# Designing a minibinder against carboxymuconolactone decarboxylase

The binder covers a patch of this bacterial enzyme where charged and greasy helical side chains lie beside a glycine-rich loop. Every structure and change in binding described here comes from computation, not experiment.

Target sequence: MAIAGTQAARRKPMAENDELRDKALEVMVQLFGGGVKGEAMPARELAPEFFELASTFCFGGFWARPGLDLRSRSLCTVAQLAALGRSDELKIHLQGALNLGVSREELLEVLMQTSQYTGIPAAVAALNAAAEVLAPA

Starting binder, 82 residues: MQFTEEEKKENKKLMEELLKLYKASRYAESAEEVKEIMRRIDRVYKKLKKINPNSSTYEEIVYRALKREAEERLEKLKKEEQ

Here is the predicted structure of the unmutated complex.
Amino acid sequence: MAIAGTQAARRKPMAENDELRDKALEVMVQLFGGGVKGEAMPARELAPEFFELASTFCFGGFWARPGLDLRSRSLCTVAQLAALGRSDELKIHLQGALNLGVSREELLEVLMQTSQYTGIPAAVAALNAAAEVLAPA
Amino acid sequence: MQFTEEEKKENKKLMEELLKLYKASRYAESAEEVKEIMRRIDRVYKKLKKINPNSSTYEEIVYRALKREAEERLEKLKKEEQ
Repeated sequence: MAIAGTQAARRKPMAENDELRDKALEVMVQLFGGGVKGEAMPARELAPEFFELASTFCFGGFWARPGLDLRSRSLCTVAQLAALGRSDELKIHLQGALNLGVSREELLEVLMQTSQYTGIPAAVAALNAAAEVLAPA
Repeated sequence: MQFTEEEKKENKKLMEELLKLYKASRYAESAEEVKEIMRRIDRVYKKLKKINPNSSTYEEIVYRALKREAEERLEKLKKEEQ
């Protein structure tokens, strides 16, 4: 017990780990609560605790920090995933950005701009992946 | 993904309800209260699956976190009632 008192411990303020997890869940609801197409993720079934910890670390540890808003963090994330060639993760975050109200035009600008430092082939791959998410119905 | 605007709004509402239930389970004061919260969690998740049968990884992470938290609270309350 870090804090004195036995019955009071049941009602003390939330621990920092609980707070971090709560912040992560709140970010995930804001980013993905409007819907993201489900994807098979065999690794999640193999190592479910890893994905819970990774989500807490990512979304609670960095996305929830107040110094940059969710919209801006989403644009940065899209650019990073496009540059790294992480097409499956990119499609998920393109949907997340749309859920936050980022426009299709803005996302296309981010993807095209990556070509300046990642090269045209990487940008083309990112645009091909983006077509699956950003194409009109 | 081609959700209608109504489906997006309903999906978000349901996900926000899950988050509220998550927080409620932490402060529940009886095993029966926790069991009712767990039933509500399952009902909400069934509605989410109706909108998106192949629910996203993140919807499942939230659901699993809720269930684990509620189960831990239930076990703690059962010990206190003994």

Each mutant is compared with the baseline, the best design so far. Swaps are always in the binder, and target residues are identified as such.

## Mutant 1

What follows from E to D at position 29, E to K at 60, R to K at 68 and E to F at 80? E60 and R68, in helix 3, pair with target R44 and E52; E29 and E80 graze target R11 and R10.

Prediction: The mutant scores level with the baseline, which stays. D29 pairs with target R10 and K60 with target E45, K68 loses contact, and F80 meets target G5 and A9. New salt bridges may offset lost ones.

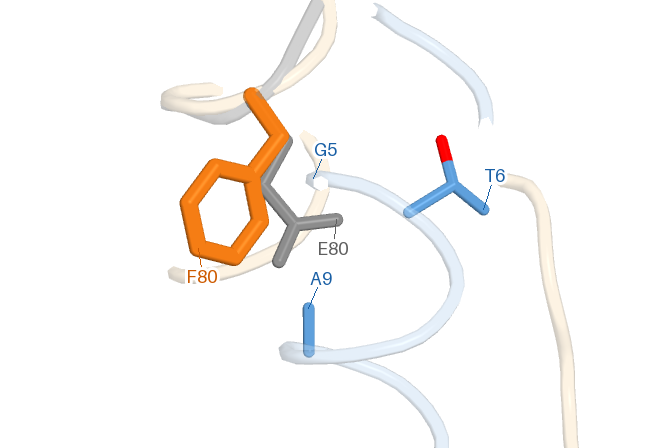
E to F at position 80 near target G5, T6 and A9, with the old binder overlaid on the new pose (old side chain gray, new orange, target blue). Throughout, dashed lines are the polar contacts of just the one model drawn; some don't hold up in repeat predictions, and the text doesn't count them.

## Mutant 2

How does the binder fare with K to Q at position 8, N to D at 52 and R to W at 73? K8 brushes target G33 and G34, loop residue N52 hydrogen-bonds to the target's V36 backbone, and R73 has no steady partner.

Prediction: The effect is positive, and these swaps enter the baseline. Q8 rests on target G34, D52 bonds to the target's G38 backbone, and W73 lies against target R11 and K12. Binder R26 and Y27 also engage that stretch, so a broader interface may explain the gain.

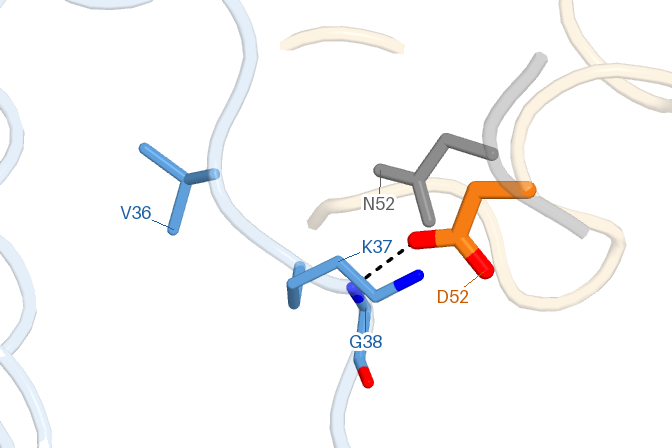
N to D at position 52, with target V36, K37 and G38.

## Mutant 3

What about D to A at position 52, E to V at 69 and L to Y at 77? D52 bonds to target G38. In helix 3, E69 pairs with target K12 and L77 skims target R10.

Prediction: This mutant ranks far lower and is dropped. A52 and Y77 have no steady partners, while V69 meets target R21. Removing two carboxylates probably loosens two separate anchors.

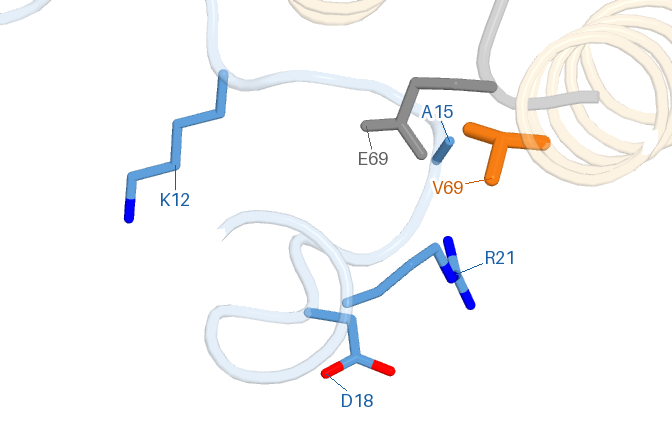
E to V at position 69, with target K12, D18 and R21.

## Mutant 4

What comes of Q to M at position 2, Y to E at 27, E to D at 29 and T to I at 57? Q2, Y27, E29 and T57 hydrogen-bond to target V133, R11, R10 and R44, respectively.

Prediction: The ranking is essentially unchanged, so the baseline stands. M2 lies against target V133, and I57 against target R44 and F51. D29 keeps its backbone bond, but E27 loses contact. Added nonpolar contact may balance the missing hydrogen bonds.

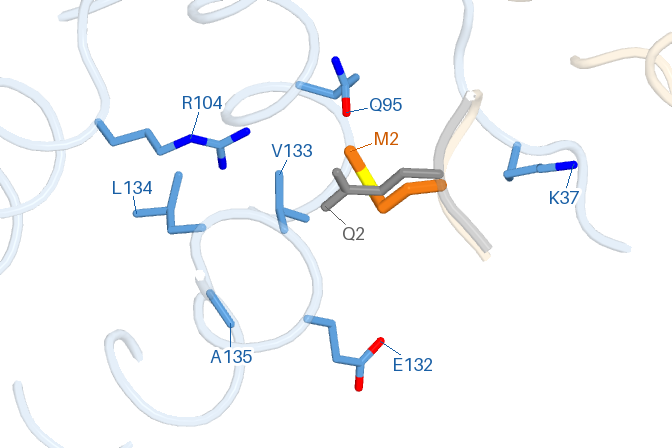
Q to M at position 2, with target K37, E132 and V133.

## Mutant 5

Consider Y to K at position 22, S to M at 55, T to I at 57 and Y to F at 58: what changes? Y22, in helix 1, bonds to target D22; S55 and T57 bond to target R44. Y58 nestles among target M28, F32, F59 and I92.

Prediction: The effect is neutral, and nothing carries forward. K22 forms a salt bridge with target D22, M55 keeps the backbone bond, I57 adds target F51, and F58 retains all four neighbours. The substitutes seem to do similar jobs.

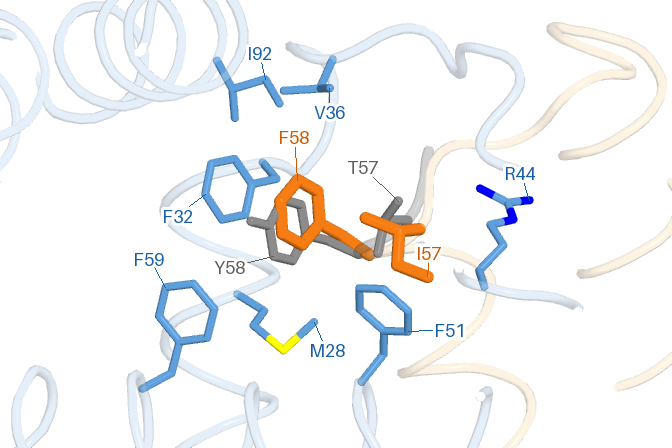
Y to F at position 58 and T to I at 57, with target M28, F32, R44, F51, F59 and I92.

## Mutant 6

Where do R to L at position 26, V to Q at 62 and E to I at 80 lead? R26, in helix 1, holds target K12 and pairs with target D22. V62 touches target L25, and E80 pairs with target R10.

Prediction: The mutant is expected to be a much weaker binder and is discarded. L26 and I80 hardly reach the target, though Q62 bonds to target S55 and T56. Those bonds apparently cannot replace two salt bridges and the hold on target K12.

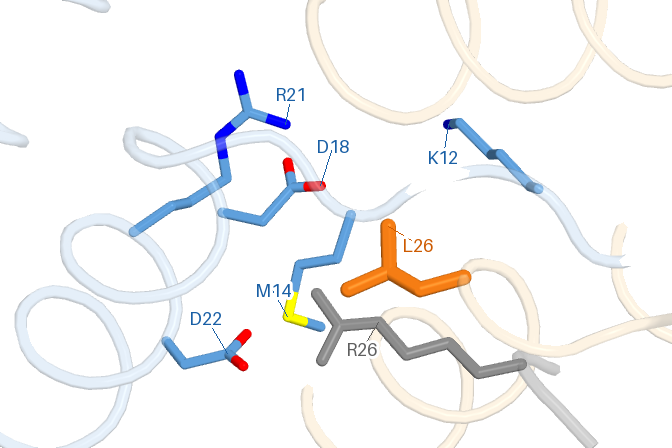
R to L at position 26, with target K12, D18 and D22.

## Mutant 7

What is the effect of F to S at position 3, L to W at 19 and K to Y at 76? F3 covers target G35, V36 and K37. L19, in helix 1, touches target E26 and V29, while K76 grazes target P13.

Prediction: It scores far below the baseline, which stays. S3 loses contact, W19 adds target L25, Y76 meets target K12, and the binder shifts. Losing the ring over the loop, or wedging a bulky one between helices, could be responsible.

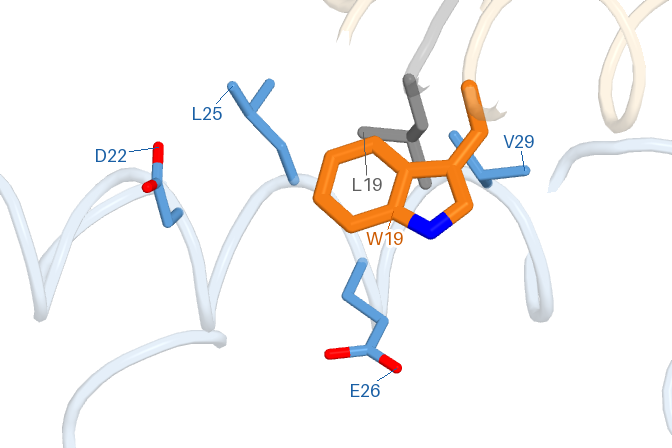
L to W at position 19, with target L25, E26 and V29.

## Mutant 8

How about F to I at position 3, Q to A at 8, L to F at 19 and A to N at 65? F3 and Q8 lie along the target's glycine-rich loop, L19 meets target E26 and V29, and A65 faces target L25.

Prediction: The set is predicted to destabilize the complex and is left behind. I3 scarcely touches the loop, although A8 still does. F19 adds target L25, and N65 bonds to target R21 and E52. As in mutant 7, losing F3 and enlarging L19 are both suspects.

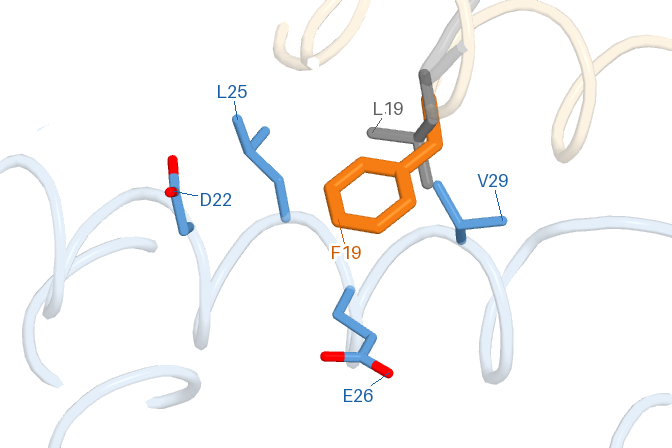
L to F at position 19, with target L25, E26 and V29.

## Mutant 9

What happens with Q to E at position 2, V to A at 62 and E to Y at 69? Q2 bonds to the target's V133 backbone, V62 touches target L25, and E69 pairs with target K12.

Prediction: The mutant ranks lower and is not kept. E2 and A62 make only glancing contact. Y69 lies against target K12 and D18 but cannot form a salt bridge, which may be part of the cost.

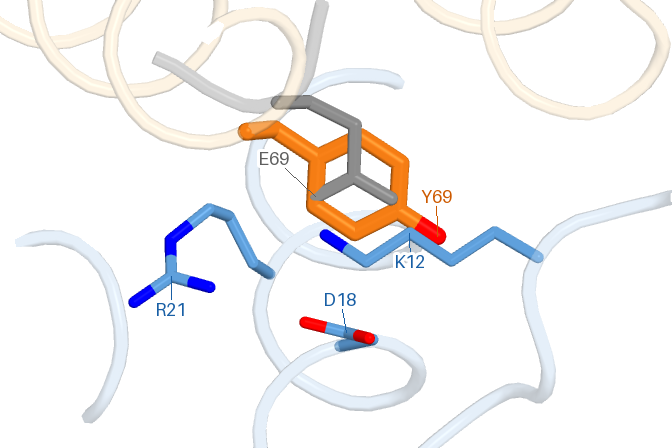
E to Y at position 69, with target K12, D18 and R21.

## Mutant 10

How does helix 3 respond to A to S at position 65, R to F at 68 and E to R at 69? A65 rests on target L25, while R68 and E69 pair with target E52 and K12.

Prediction: The effect is negative, so the baseline holds. S65 and F68 make little contact. R69 pairs with target D18 and D22 but sits near the like-charged target R21. Binder R26 also loses target K12, suggesting that the new pairs disturb a useful network.

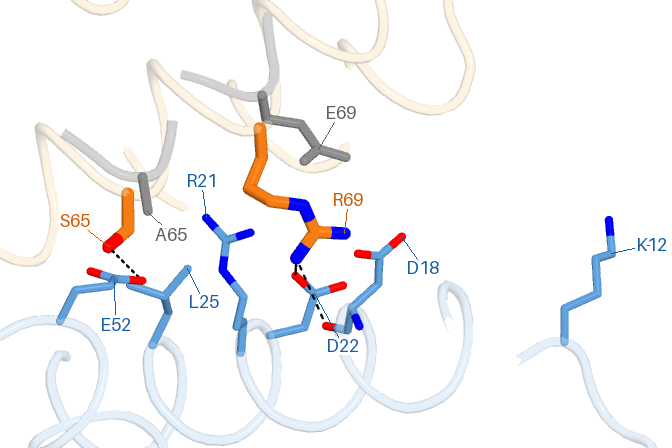
E to R at position 69 and A to S at 65, with target K12, D18, R21, D22 and L25.

## Mutant 11

What results from N to L at position 11, E to L at 16, S to G at 56 and R to L at 64? N11 bonds to target G33 and S56 to target R44. E16 skims target V29, and R64 target P48 and E52.

Prediction: The two designs score about alike, and the baseline remains. L11 and L16 settle against target G34 and V29, G56 loses its bond, and L64 has no steady partner. Nonpolar gains may cancel polar losses.

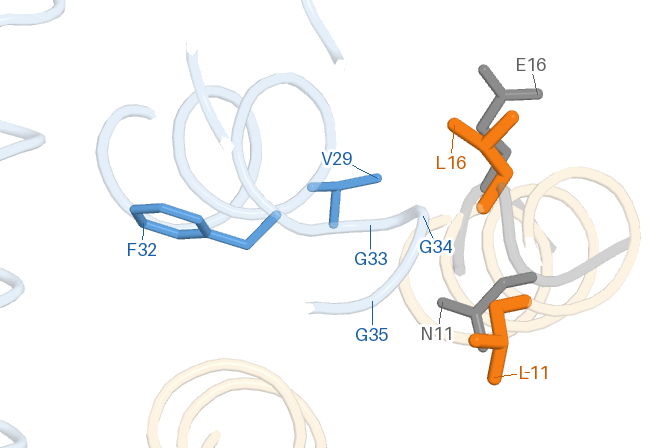
N to L at position 11 and E to L at 16, with target V29, G33 and G34.

## Mutant 12

What do Q to N at position 8, Y to L at 22 and E to D at 80 bring? Q8 touches target G34, Y22 contacts target D22 and L25, and E80 pairs with target R10.

Prediction: A weaker binder is expected, and the swaps are dropped. N8 bonds to the target's G35 backbone, L22 keeps only target L25, and the shorter D80 loses its partner. Unlike lysine in mutant 5, leucine offers target D22 nothing polar, a plausible cost.

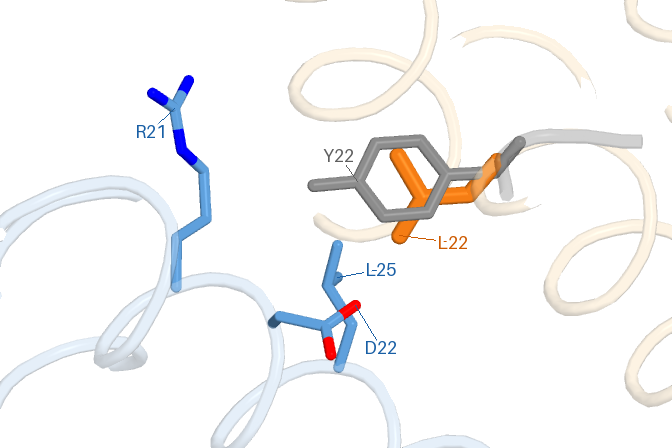
Y to L at position 22, with target R21, D22 and L25.

## Mutant 13

How do K to F at position 23, T to I at 57 and E to A at 81 play out? K23, in helix 1, pairs with target E26. T57 bonds to target R44, and E81 has no steady contact.

Prediction: Together they are predicted to stabilize the complex, making a new baseline. F23 lies across target D22 and E26, I57 touches target R44 and F51, and A81 stays free. More buried surface may help, though I57 also appeared in two neutral mutants and cannot take sole credit.

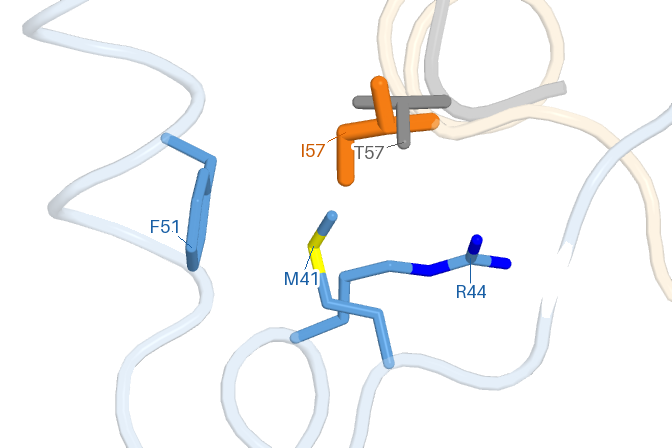
T to I at position 57, with target M41, R44 and F51.

## Mutant 14

What follows from F to L at position 23, R to E at 26 and E to Y at 29? F23 covers target D22 and E26, R26 pairs with target D18 and D22, and E29 brushes target A9 and R10.

Prediction: The mutant scores far below the baseline and is set aside. L23 loses contact and Y29 meets target R11. Binder E26 keeps the backbone bond to target K12 but puts negative charge beside target D22, so repulsion probably contributes.

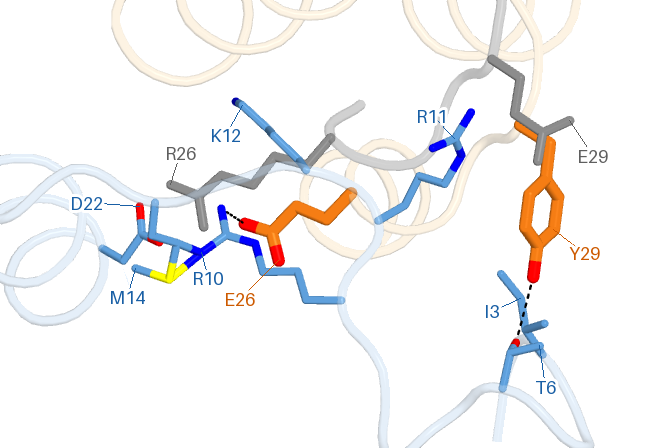
R to E at position 26 and E to Y at 29, with target R11, K12 and D22.

## Mutant 15

What about Q to M at position 2, K to A at 20, S to A at 55 and K to F at 76? Q2 grazes several residues, including target V133. K20 has no steady partner, S55 bonds through its backbone to target R44, and K76 skims target P13.

Prediction: The mutant ranks higher and becomes the baseline. M2 touches target V36 and V133, and binder M1 gains a backbone bond to target K37. A20 stays free, A55 keeps its bond, and F76 brushes target R10. A better-seated N-terminus may help, although M2 brought no net gain in mutant 4's company.

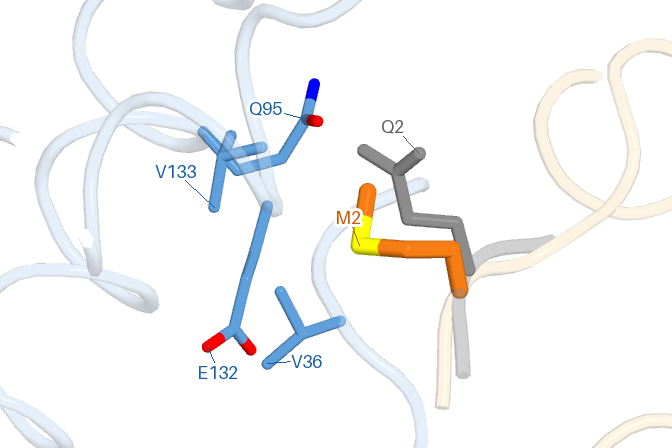
Q to M at position 2, with target V36 and V133.

## Mutant 16

What comes of K to R at position 12, D to S at 52, N to Y at 54 and A to S at 55? Binder K12 touches target G33. D52 and N54 line target K37 through E39, and the backbones of N54 and A55 bond to target R44.

Prediction: The effect is strongly negative, and the baseline stays. R12 gains bonds to target Q30, G33 and N99, and S55 keeps its bond. However, S52 loses contact and Y54 retains only target E39. As in mutant 3, releasing the target's loop is a likely cost.

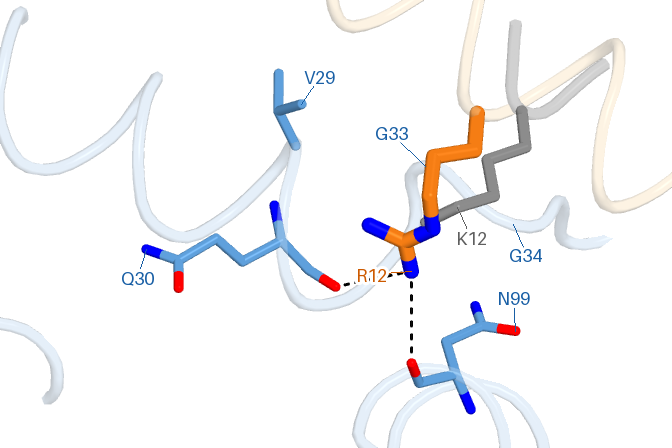
K to R at position 12, with target Q30, G33 and N99.

## Mutant 17

How does the binder fare with V to A at position 44, Y to F at 58 and L to N at 77? V44, in helix 2, has no steady target contact. Y58 sits among target M28, F32, F59 and I92, and L77 grazes target R10.

Prediction: It scores below the baseline and is not kept. A44 stays free, F58 keeps its neighbours, and N77 bonds to the target's R10 backbone. These contacts do not explain the drop, though binder R26 loses its hold on target K12.

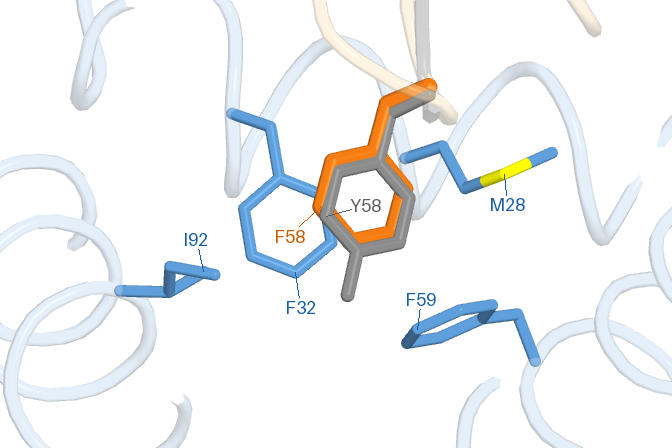
Y to F at position 58, with target M28, F32, F59 and I92.

## What this target wants

The best design is mutant 15, which also carries the swaps of mutants 2 and 13. It ranks far higher than the start, with a confidently predicted interface.

Final binder: MMFTEEEQKENKKLMEELLALYFASRYAESAEEVKEIMRRIDRVYKKLKKIDPNASIYEEIVYRALKREAEEWLEFLKKEAQ

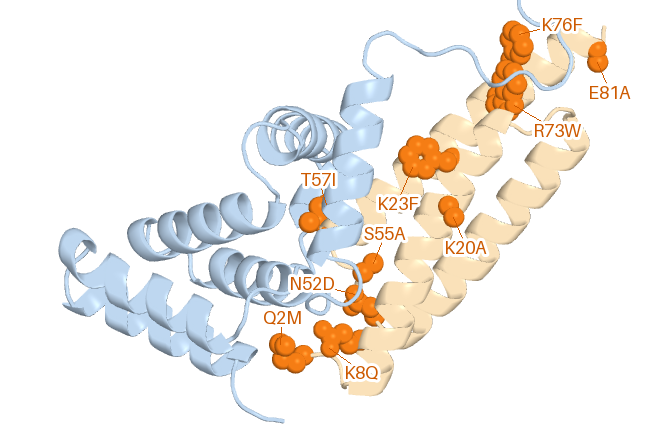
The final complex, with the target pale blue, the binder pale orange and side chains that differ from the start as orange spheres.

Because swaps came in groups, each position's role is an inference. The predictions favor an aromatic ring at binder position 58 for the target's hydrophobic pocket, with I57 and I61 against target F51. They also favor M2 and F3 along the target's glycine-rich loop, F23 over target D22 and E26, and W73 against target R11 through P13.

Among polar binder residues, they favor D52 for the target's G38 backbone, R26 and a hydrogen-bond donor at 22 for target D22, E69 for target K12, and E80 for target R10.

They argue against removing the charges at binder positions 26, 52 and 69, or combining a smaller residue at 3 with an aromatic at 19. New contacts elsewhere do not make up for those changes in these models.